A minibinder against a bacterial monooxygenase

The target, a bacterial monooxygenase or one domain of it, reads: MRVLSVRFKSTLALKDLEAPWRDVALEIATVPGLLSKTWIHDGDHFGGIYTFRDQASLDGYAAGPIVAAIMSNPAFSDFRLEQFDVLEALSTITRGIPAATASR

The starting binder, 66 residues in three helices, reads: SLEEARREQREAFDEMVRILEEKYGKKLSEERKERIFEPMFNYWVRVASRTLSPREYVRKVFSLFA

In silico complex, binder last:
Amino acid sequence: MRVLSVRFKSTLALKDLEAPWRDVALEIATVPGLLSKTWIHDGDHFGGIYTFRDQASLDGYAAGPIVAAIMSNPAFSDFRLEQFDVLEALSTITRGIPAATASR
Amino acid sequence: SLEEARREQREAFDEMVRILEEKYGKKLSEERKERIFEPMFNYWVRVASRTLSPREYVRKVFSLFA
Repeated sequence: MRVLSVRFKSTLALKDLEAPWRDVALEIATVPGLLSKTWIHDGDHFGGIYTFRDQASLDGYAAGPIVAAIMSNPAFSDFRLEQFDVLEALSTITRGIPAATASR
Repeated sequence: SLEEARREQREAFDEMVRILEEKYGKKLSEERKERIFEPMFNYWVRVASRTLSPREYVRKVFSLFA
């Protein structure tokens, strides 16, 4: 089980991103091996915390069309993409393990 | 050939980037464009080339934030 952290700055405000991001969220929900994504934001910084079933699923997403689209948008900058292993036993105690479903 | 596919995809990529640069009034550096393109082309070769032409894949990528 592997986590991808994505962070970036945006010149577009949340109010201008919500509608297009709803369609992106539907696309992300179909990503193979994605267990969950928490969408995060603070001021002009945005991102997500993704939990994947395995490293291969994370690699497929990170190299895939959705990440390429985000990185190609001139409104976005200061990208930080970081990866982590999940401490599964500890995470289970604190309800940090997503339900293993294809759509969630 | 791979060389022809790479050239076709790069031309499509540069065209779509130019459209976005005009829309947002910001230019992407050549360094940033290369960092995007290289992994994108490698992914297309490995995964998407069976179902999408190089140009079709670029259109898919850029349609996600249209």

The site centres on a target helix running through Pro65, Ala69 and Ser72, and on the following loop around Pro74. It offers mostly small side chains and exposed backbone. The binder's third helix lies against the target helix through Tyr57, Val61, Phe62, Leu64 and Phe65, while its Leu20, Tyr24, Lys26 and Leu28 gather around the target's Pro74. From the binder's second helix, Tyr43 covers target residues Ala63 to Pro65, Ile36 rests on target Met71, and Arg32 hydrogen-bonds to the target backbone at Met71, Asn73 and Phe76.

Every structure and binding effect described here is computed rather than measured. Each mutant is made from the working design, the best binder so far, and compared with it.

Against the starting design, Arg32Leu with Phe65Gly likely loses heavily on binding. No reliable pose emerges, so we can only reason from what is removed. Leucine cannot make arginine's hydrogen bonds to the target backbone, and glycine leaves nothing to cover the target's Ala69 and Ile70. Either loss could be responsible.

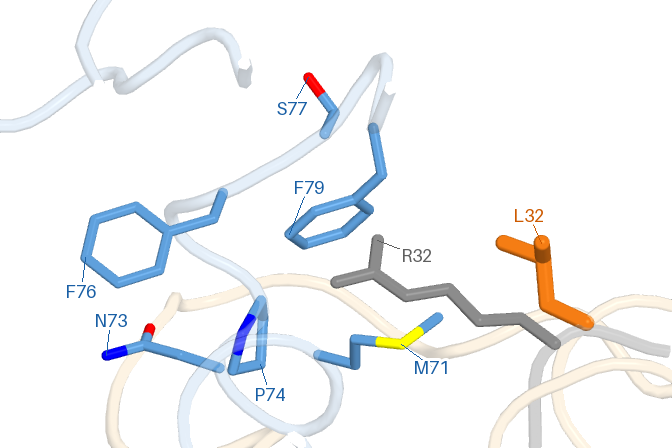
Arg32Leu, overlaid on the earlier pose near target Met71, Asn73 and Phe76, with the old side chain gray, the new one orange and target residues blue. In every panel, a dashed line is a polar contact in that particular model; the text goes by what most predictions agree on, which may be fewer bonds.

Predicted binding after Ile36Val and Phe62Gln is far worse than that of the starting design, and the placement is uncertain. Valine shortens the side chain that meets the target's Met71, while glutamine puts a polar amide where a ring lay against its Ser72. The two effects cannot be separated here.

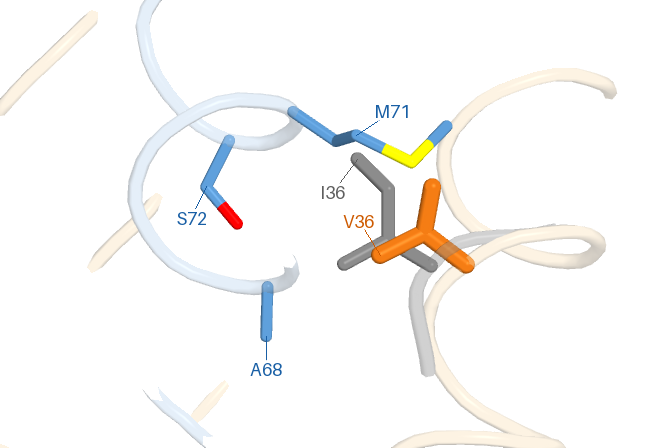
Ile36Val, overlaid on the earlier pose beside target Ala68, Met71 and Ser72.

The binder carrying Ile36Ala and Leu64Met shows a loss of predicted affinity, again without a dependable pose. Alanine probably falls short of the target's Met71. Methionine remains hydrophobic, but is more flexible than the leucine that fitted against target Pro65, Ile66 and Ala69.

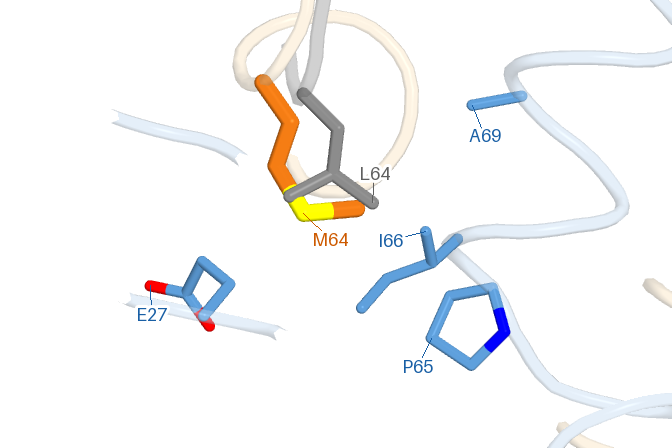
Leu64Met with target Glu27, Pro65, Ile66 and Ala69.

Phe13Met with Phe65Glu likely loses on binding, and the model cannot place this mutant with confidence. The binder's Phe13 only grazed target Ser72, though it may support the fold. Glutamate at 65 is the more obvious suspect, since it brings a charge to the target's nonpolar Ala69 and Ile70.

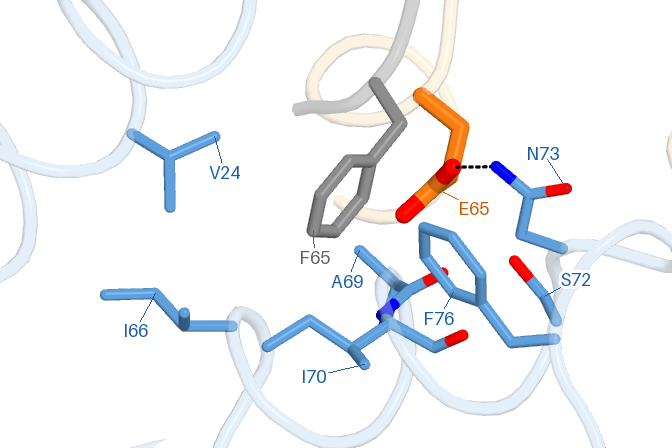
Phe65Glu with target Ile66, Ala69, Ile70 and Asn73.

Binding after Leu20Ile and Ile36His is predicted to be far worse than at the start. There is no trustworthy pose to inspect. Isoleucine changes the branching of a first-helix residue that sits on target Pro74, and histidine offers a polar ring to target Met71, plausibly a poor partner for that greasy side chain.

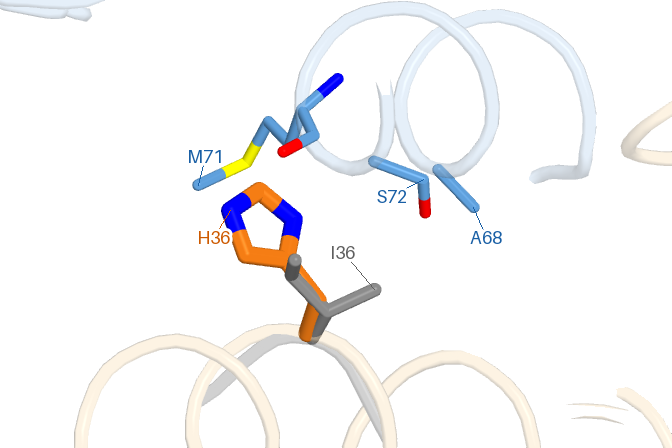
Ile36His, overlaid on the earlier pose beside target Ala68, Met71 and Ser72.

Compared with the starting design, the binder carrying Leu28Met and Phe65Val shows a large gain in predicted affinity. Met28, in the binder's first loop, keeps leucine's contacts with target Ser72 and Pro74. Val65 stays on target Ala69 but trades Ile70 for Asn73. Nearby, the binder's Lys60 reaches target Pro65 and its Ala66 reaches target Pro20, although its Tyr24 leaves Pro74 and its Leu64 leaves Ala69. A compact hydrophobe may let the end of the third helix seat better, but Met28 could share the credit. This becomes the working design.

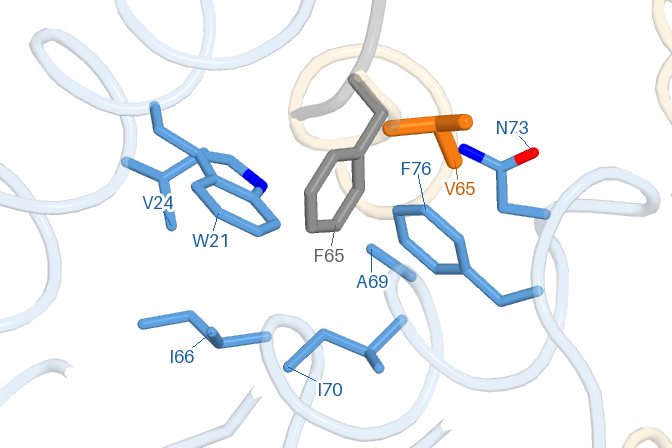
Phe65Val with target Ile66, Ala69, Ile70 and Asn73.

Against the new working design, Arg50Gly with Val65Phe likely loses by a wide margin, and the pose becomes unreliable. Restoring the ring may undo valine's fit against target Ala69 and Asn73. The binder's Arg50 has no lasting contact with the target, but glycine there could loosen the second helix.

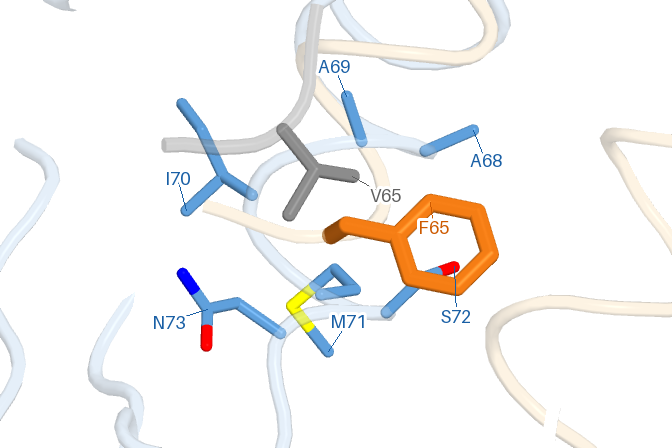
Val65Phe, overlaid on the earlier pose beside target Ala69, Ile70 and Asn73.

Modelled binding after Glu21Arg and Met40Phe is much worse than that of the working design. The binder adopts a different pose, in which Phe40 touches target Ala63, whereas Met40 had no persistent partner. Glu21 only brushed target Pro74, and Arg21 makes no stable contact. The bulkier ring may upset the docking, though the charge reversal could matter too.

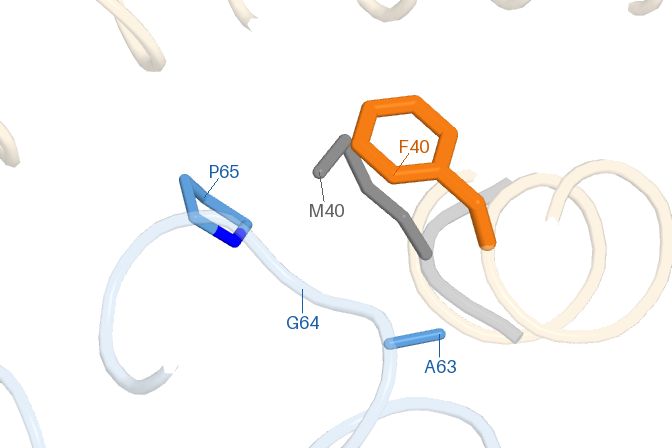
Met40Phe beside target Ala63, Gly64 and Pro65, with the old binder overlaid on the new pose.

The mutant carrying Leu20Ser and Glu21Lys shows a large loss of predicted affinity and has no well-defined pose. Serine is small and polar, so it probably cannot replace leucine against the ring of target Pro74. Lysine again reverses the charge at the neighbouring first-helix position.

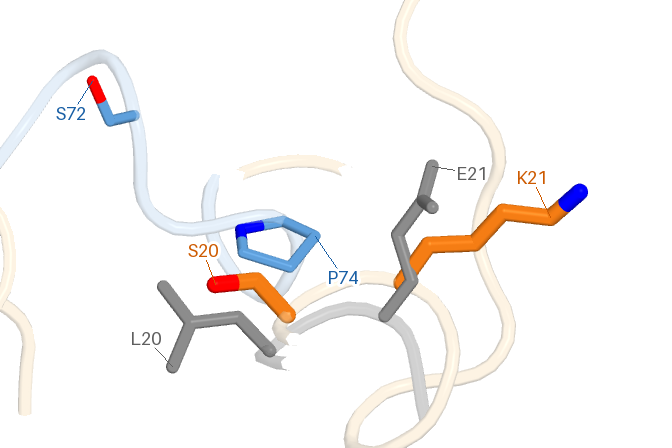
Leu20Ser and Glu21Lys with target Ser72 and Pro74.

Against the working design, Arg35Ala with Pro39Lys likely wins on binding. Both lie in the second helix, where neither original residue held on to the target. Ala35 still does not, but Lys39 hydrogen-bonds to the backbone of target Ala62 and lies along target Ala63 and Val67. The binder's Tyr24 also regains Pro74. Lysine suits such a surface, with a nonpolar stem for packing and an amine for a carbonyl, and removing proline may regularise the helix. That points to Lys39, though it is not tested alone. Both substitutions are carried forward.

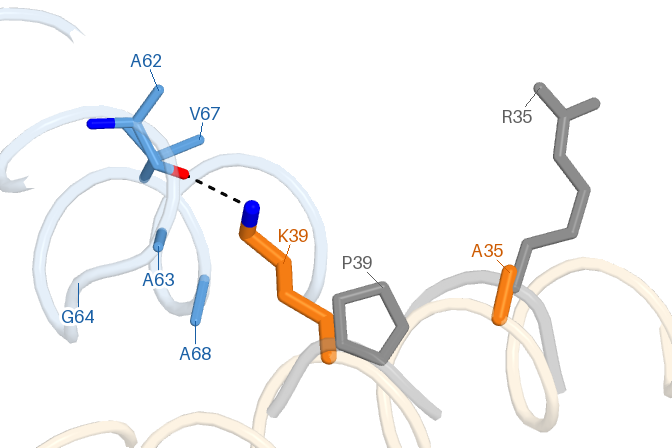
Pro39Lys and Arg35Ala with target Ala62, Ala63, Val67 and Ala68.

Binding after Tyr43Phe and Phe62Ala is predicted to be better than that of the working design. Phe43 covers target Ala63, Gly64 and Pro65 just as tyrosine did, so the hydroxyl looks dispensable. The binder's new Ala62 gives up the contact with target Ser72, but its Leu20 now reaches that serine, its Tyr24 picks up target Asn73, and its Lys39 picks up target Met71. Removing the ring at 62 may let these neighbours settle closer. The pair joins the working design.

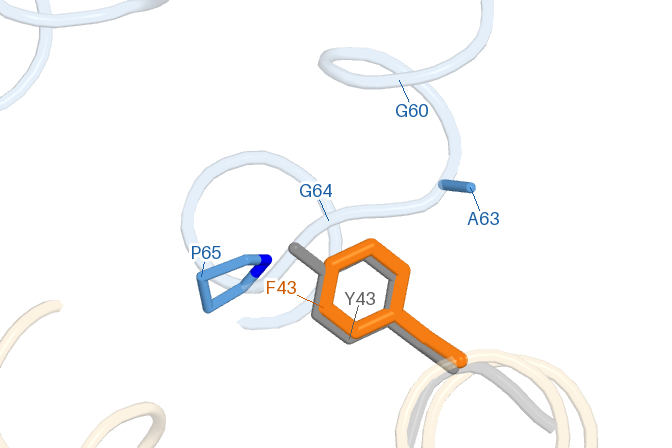
Tyr43Phe with target Gly60, Ala63, Gly64 and Pro65.

Relative to this design, the binder carrying Leu20Lys and Leu64Val shows a loss of predicted affinity. Lys20 keeps target Pro74 and adds hydrogen bonds to target Ser72 and the Ala69 backbone. Val64, however, leaves target Glu27, Pro65 and Ile66 for Val24 and Ala69. Other contacts reshuffle, with the binder's Tyr24 losing Pro74 and its Lys39 losing Ala68 and Met71. The new hydrogen bonds apparently do not pay for the altered packing and the cost of desolvating a charge.

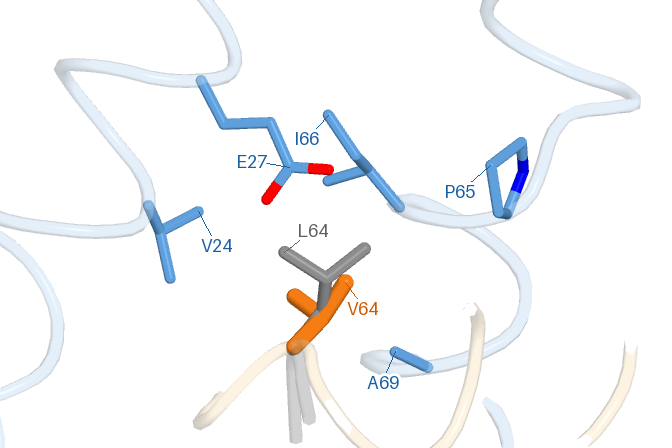
Leu64Val with target Val24, Glu27, Pro65, Ile66 and Ala69.

Glu21Asp with Tyr57Phe likely loses badly against the working design. The contacts do not explain it: Asp21 skims target Pro74 as glutamate did, and Phe57 still sits on target Pro65. Aspartate's weaker helix preference or the missing hydroxyl might be involved.

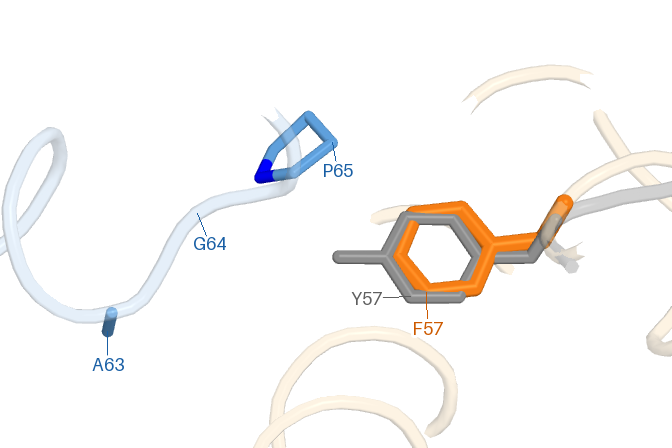
Tyr57Phe with target Ala63, Gly64 and Pro65.

Predicted binding after Leu20Phe and Ile36Ser is far worse than that of the working design. The pose shifts, with Phe20 moving off target Ser72 and Pro74 onto Leu12 and Ala75, and Ser36 abandoning target Met71. The binder's Arg32 finds a hydrogen bond to the Pro74 backbone, but its Tyr24 and Lys26 both lose their packing on that proline. Extra bulk at 20 and too little at 36 seem to disrupt the grip on this loop.

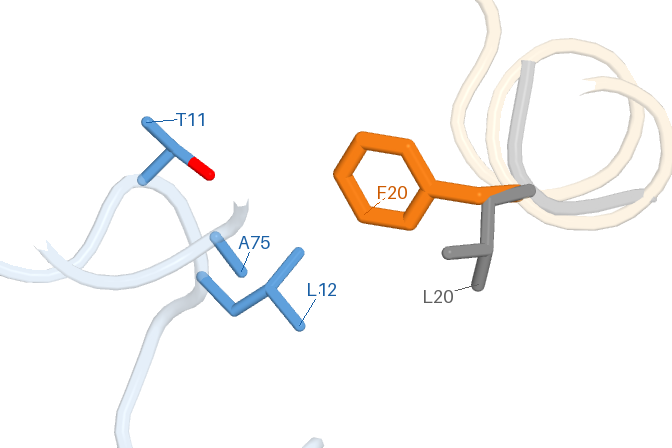
Leu20Phe beside target Thr11, Leu12 and Ala75, with the old binder overlaid on the new pose.

The binder carrying Tyr57Phe and Leu64Tyr shows a steep drop in predicted affinity. Locally things look fine, since Phe57 keeps target Pro65, while Tyr64 keeps leucine's partners and hydrogen-bonds to target Glu27. Farther off, the binder's Leu20 loses Ser72 and its Lys39 loses Ala68 and Met71, so the larger ring may prop the interface open. Tyr57Phe has now appeared in two much weaker mutants, which also casts suspicion on losing that hydroxyl.

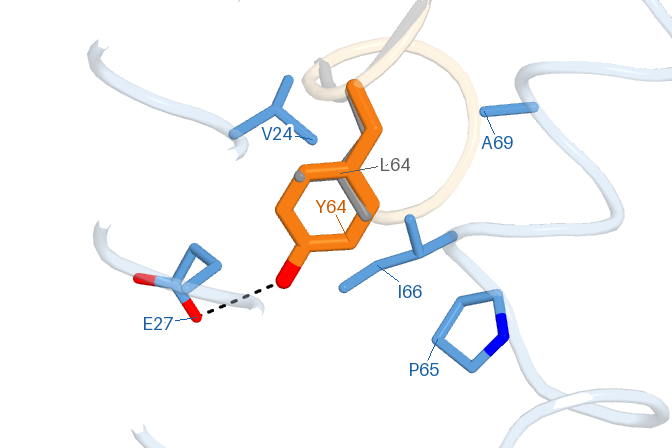
Leu64Tyr with target Glu27, Pro65 and Ile66.

Against the working design, Ile36Val with Val65Phe likely loses heavily. Val36 still reaches target Met71 and adds Ser72, but Phe65, for all its size, only grazes target Ala69 and Asn73. The binder's Glu21 gains Pro74 and its Leu64 gains Ala69, while its Leu20 loses Ser72 and its Lys39 loses Met71. This agrees with a poor fit for the ring at 65, although Ile36Val has also appeared in a weaker mutant before.

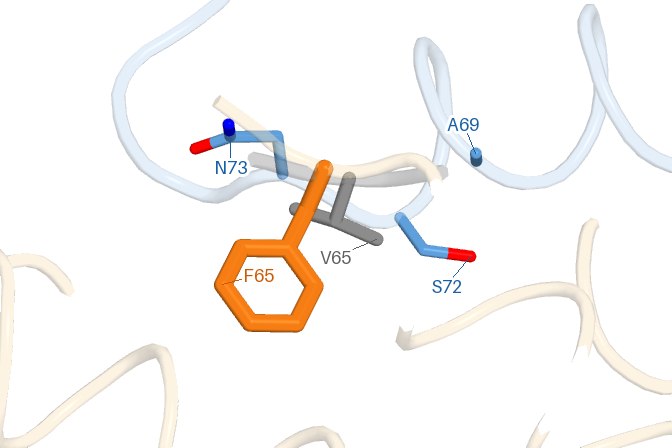
Val65Phe with target Ala69, Ser72 and Asn73.

Binding after Lys26Arg and Ala66Ile is predicted to be about on par with that of the working design. Arg26 keeps target Thr11 and Pro74 and adds a hydrogen bond to the Pro74 backbone. The binder's terminal Ile66 extends from target Pro20 onto Leu17, Trp21 and Phe76. These extra contacts bring no clear benefit, perhaps because a loop and a chain end are costly to immobilise, and neither substitution is kept.

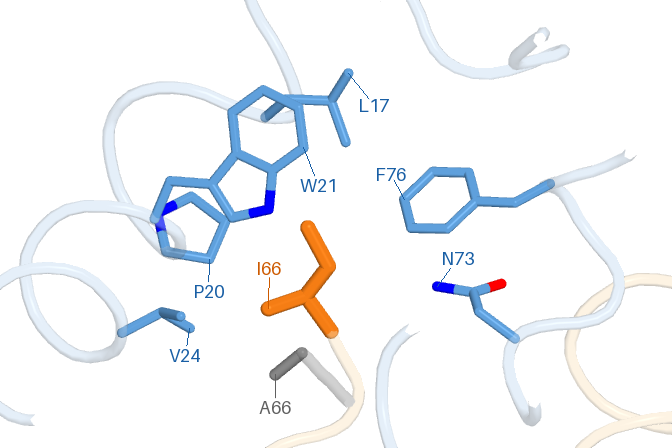
Ala66Ile with target Leu17, Pro20, Trp21 and Phe76.

The best design overall carries Leu28Met, Arg35Ala, Pro39Lys, Tyr43Phe, Phe62Ala and Phe65Val. It is predicted to bind far better than the start, with a confidently modelled interface, and reads: SLEEARREQREAFDEMVRILEEKYGKKMSEERKEAIFEKMFNFWVRVASRTLSPREYVRKVASLVA

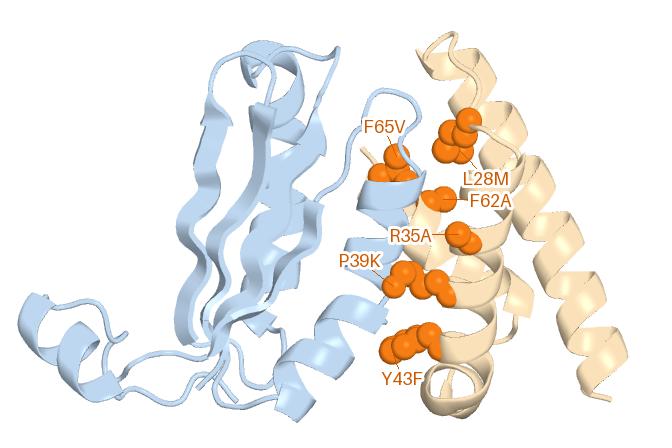
The final complex, with the target pale blue, the binder pale orange and side chains that differ from the start as orange spheres.

The predictions favor close nonpolar packing on this target, anchored by hydrogen bonds to its backbone. Around the target's Pro74, they favor the binder's Leu20 and Met28, with Tyr24 and a long basic residue at 26. At the target's Met71, they favor Ile36, flanked by Arg32 and Lys39, both long enough to donate hydrogen bonds to the target backbone. Over the target's Ala63 to Ala69, they favor Phe43, Tyr57, Val61 and Leu64, with Lys60 forming a salt bridge to target Glu27. Binder positions 62 and 65 do best small, as alanine and valine.

Because substitutions came in pairs, the cautions are inferences. Avoid phenylalanine, glycine or glutamate at binder position 65, and be wary of rings at 20, 40 and 64. Every mutant that replaces the binder's Leu20, Glu21, Ile36, Tyr57 or Leu64 is predicted to bind worse, even when it adds hydrogen bonds. The predictions favor preserving the fit across the whole site over adding a contact at any one spot.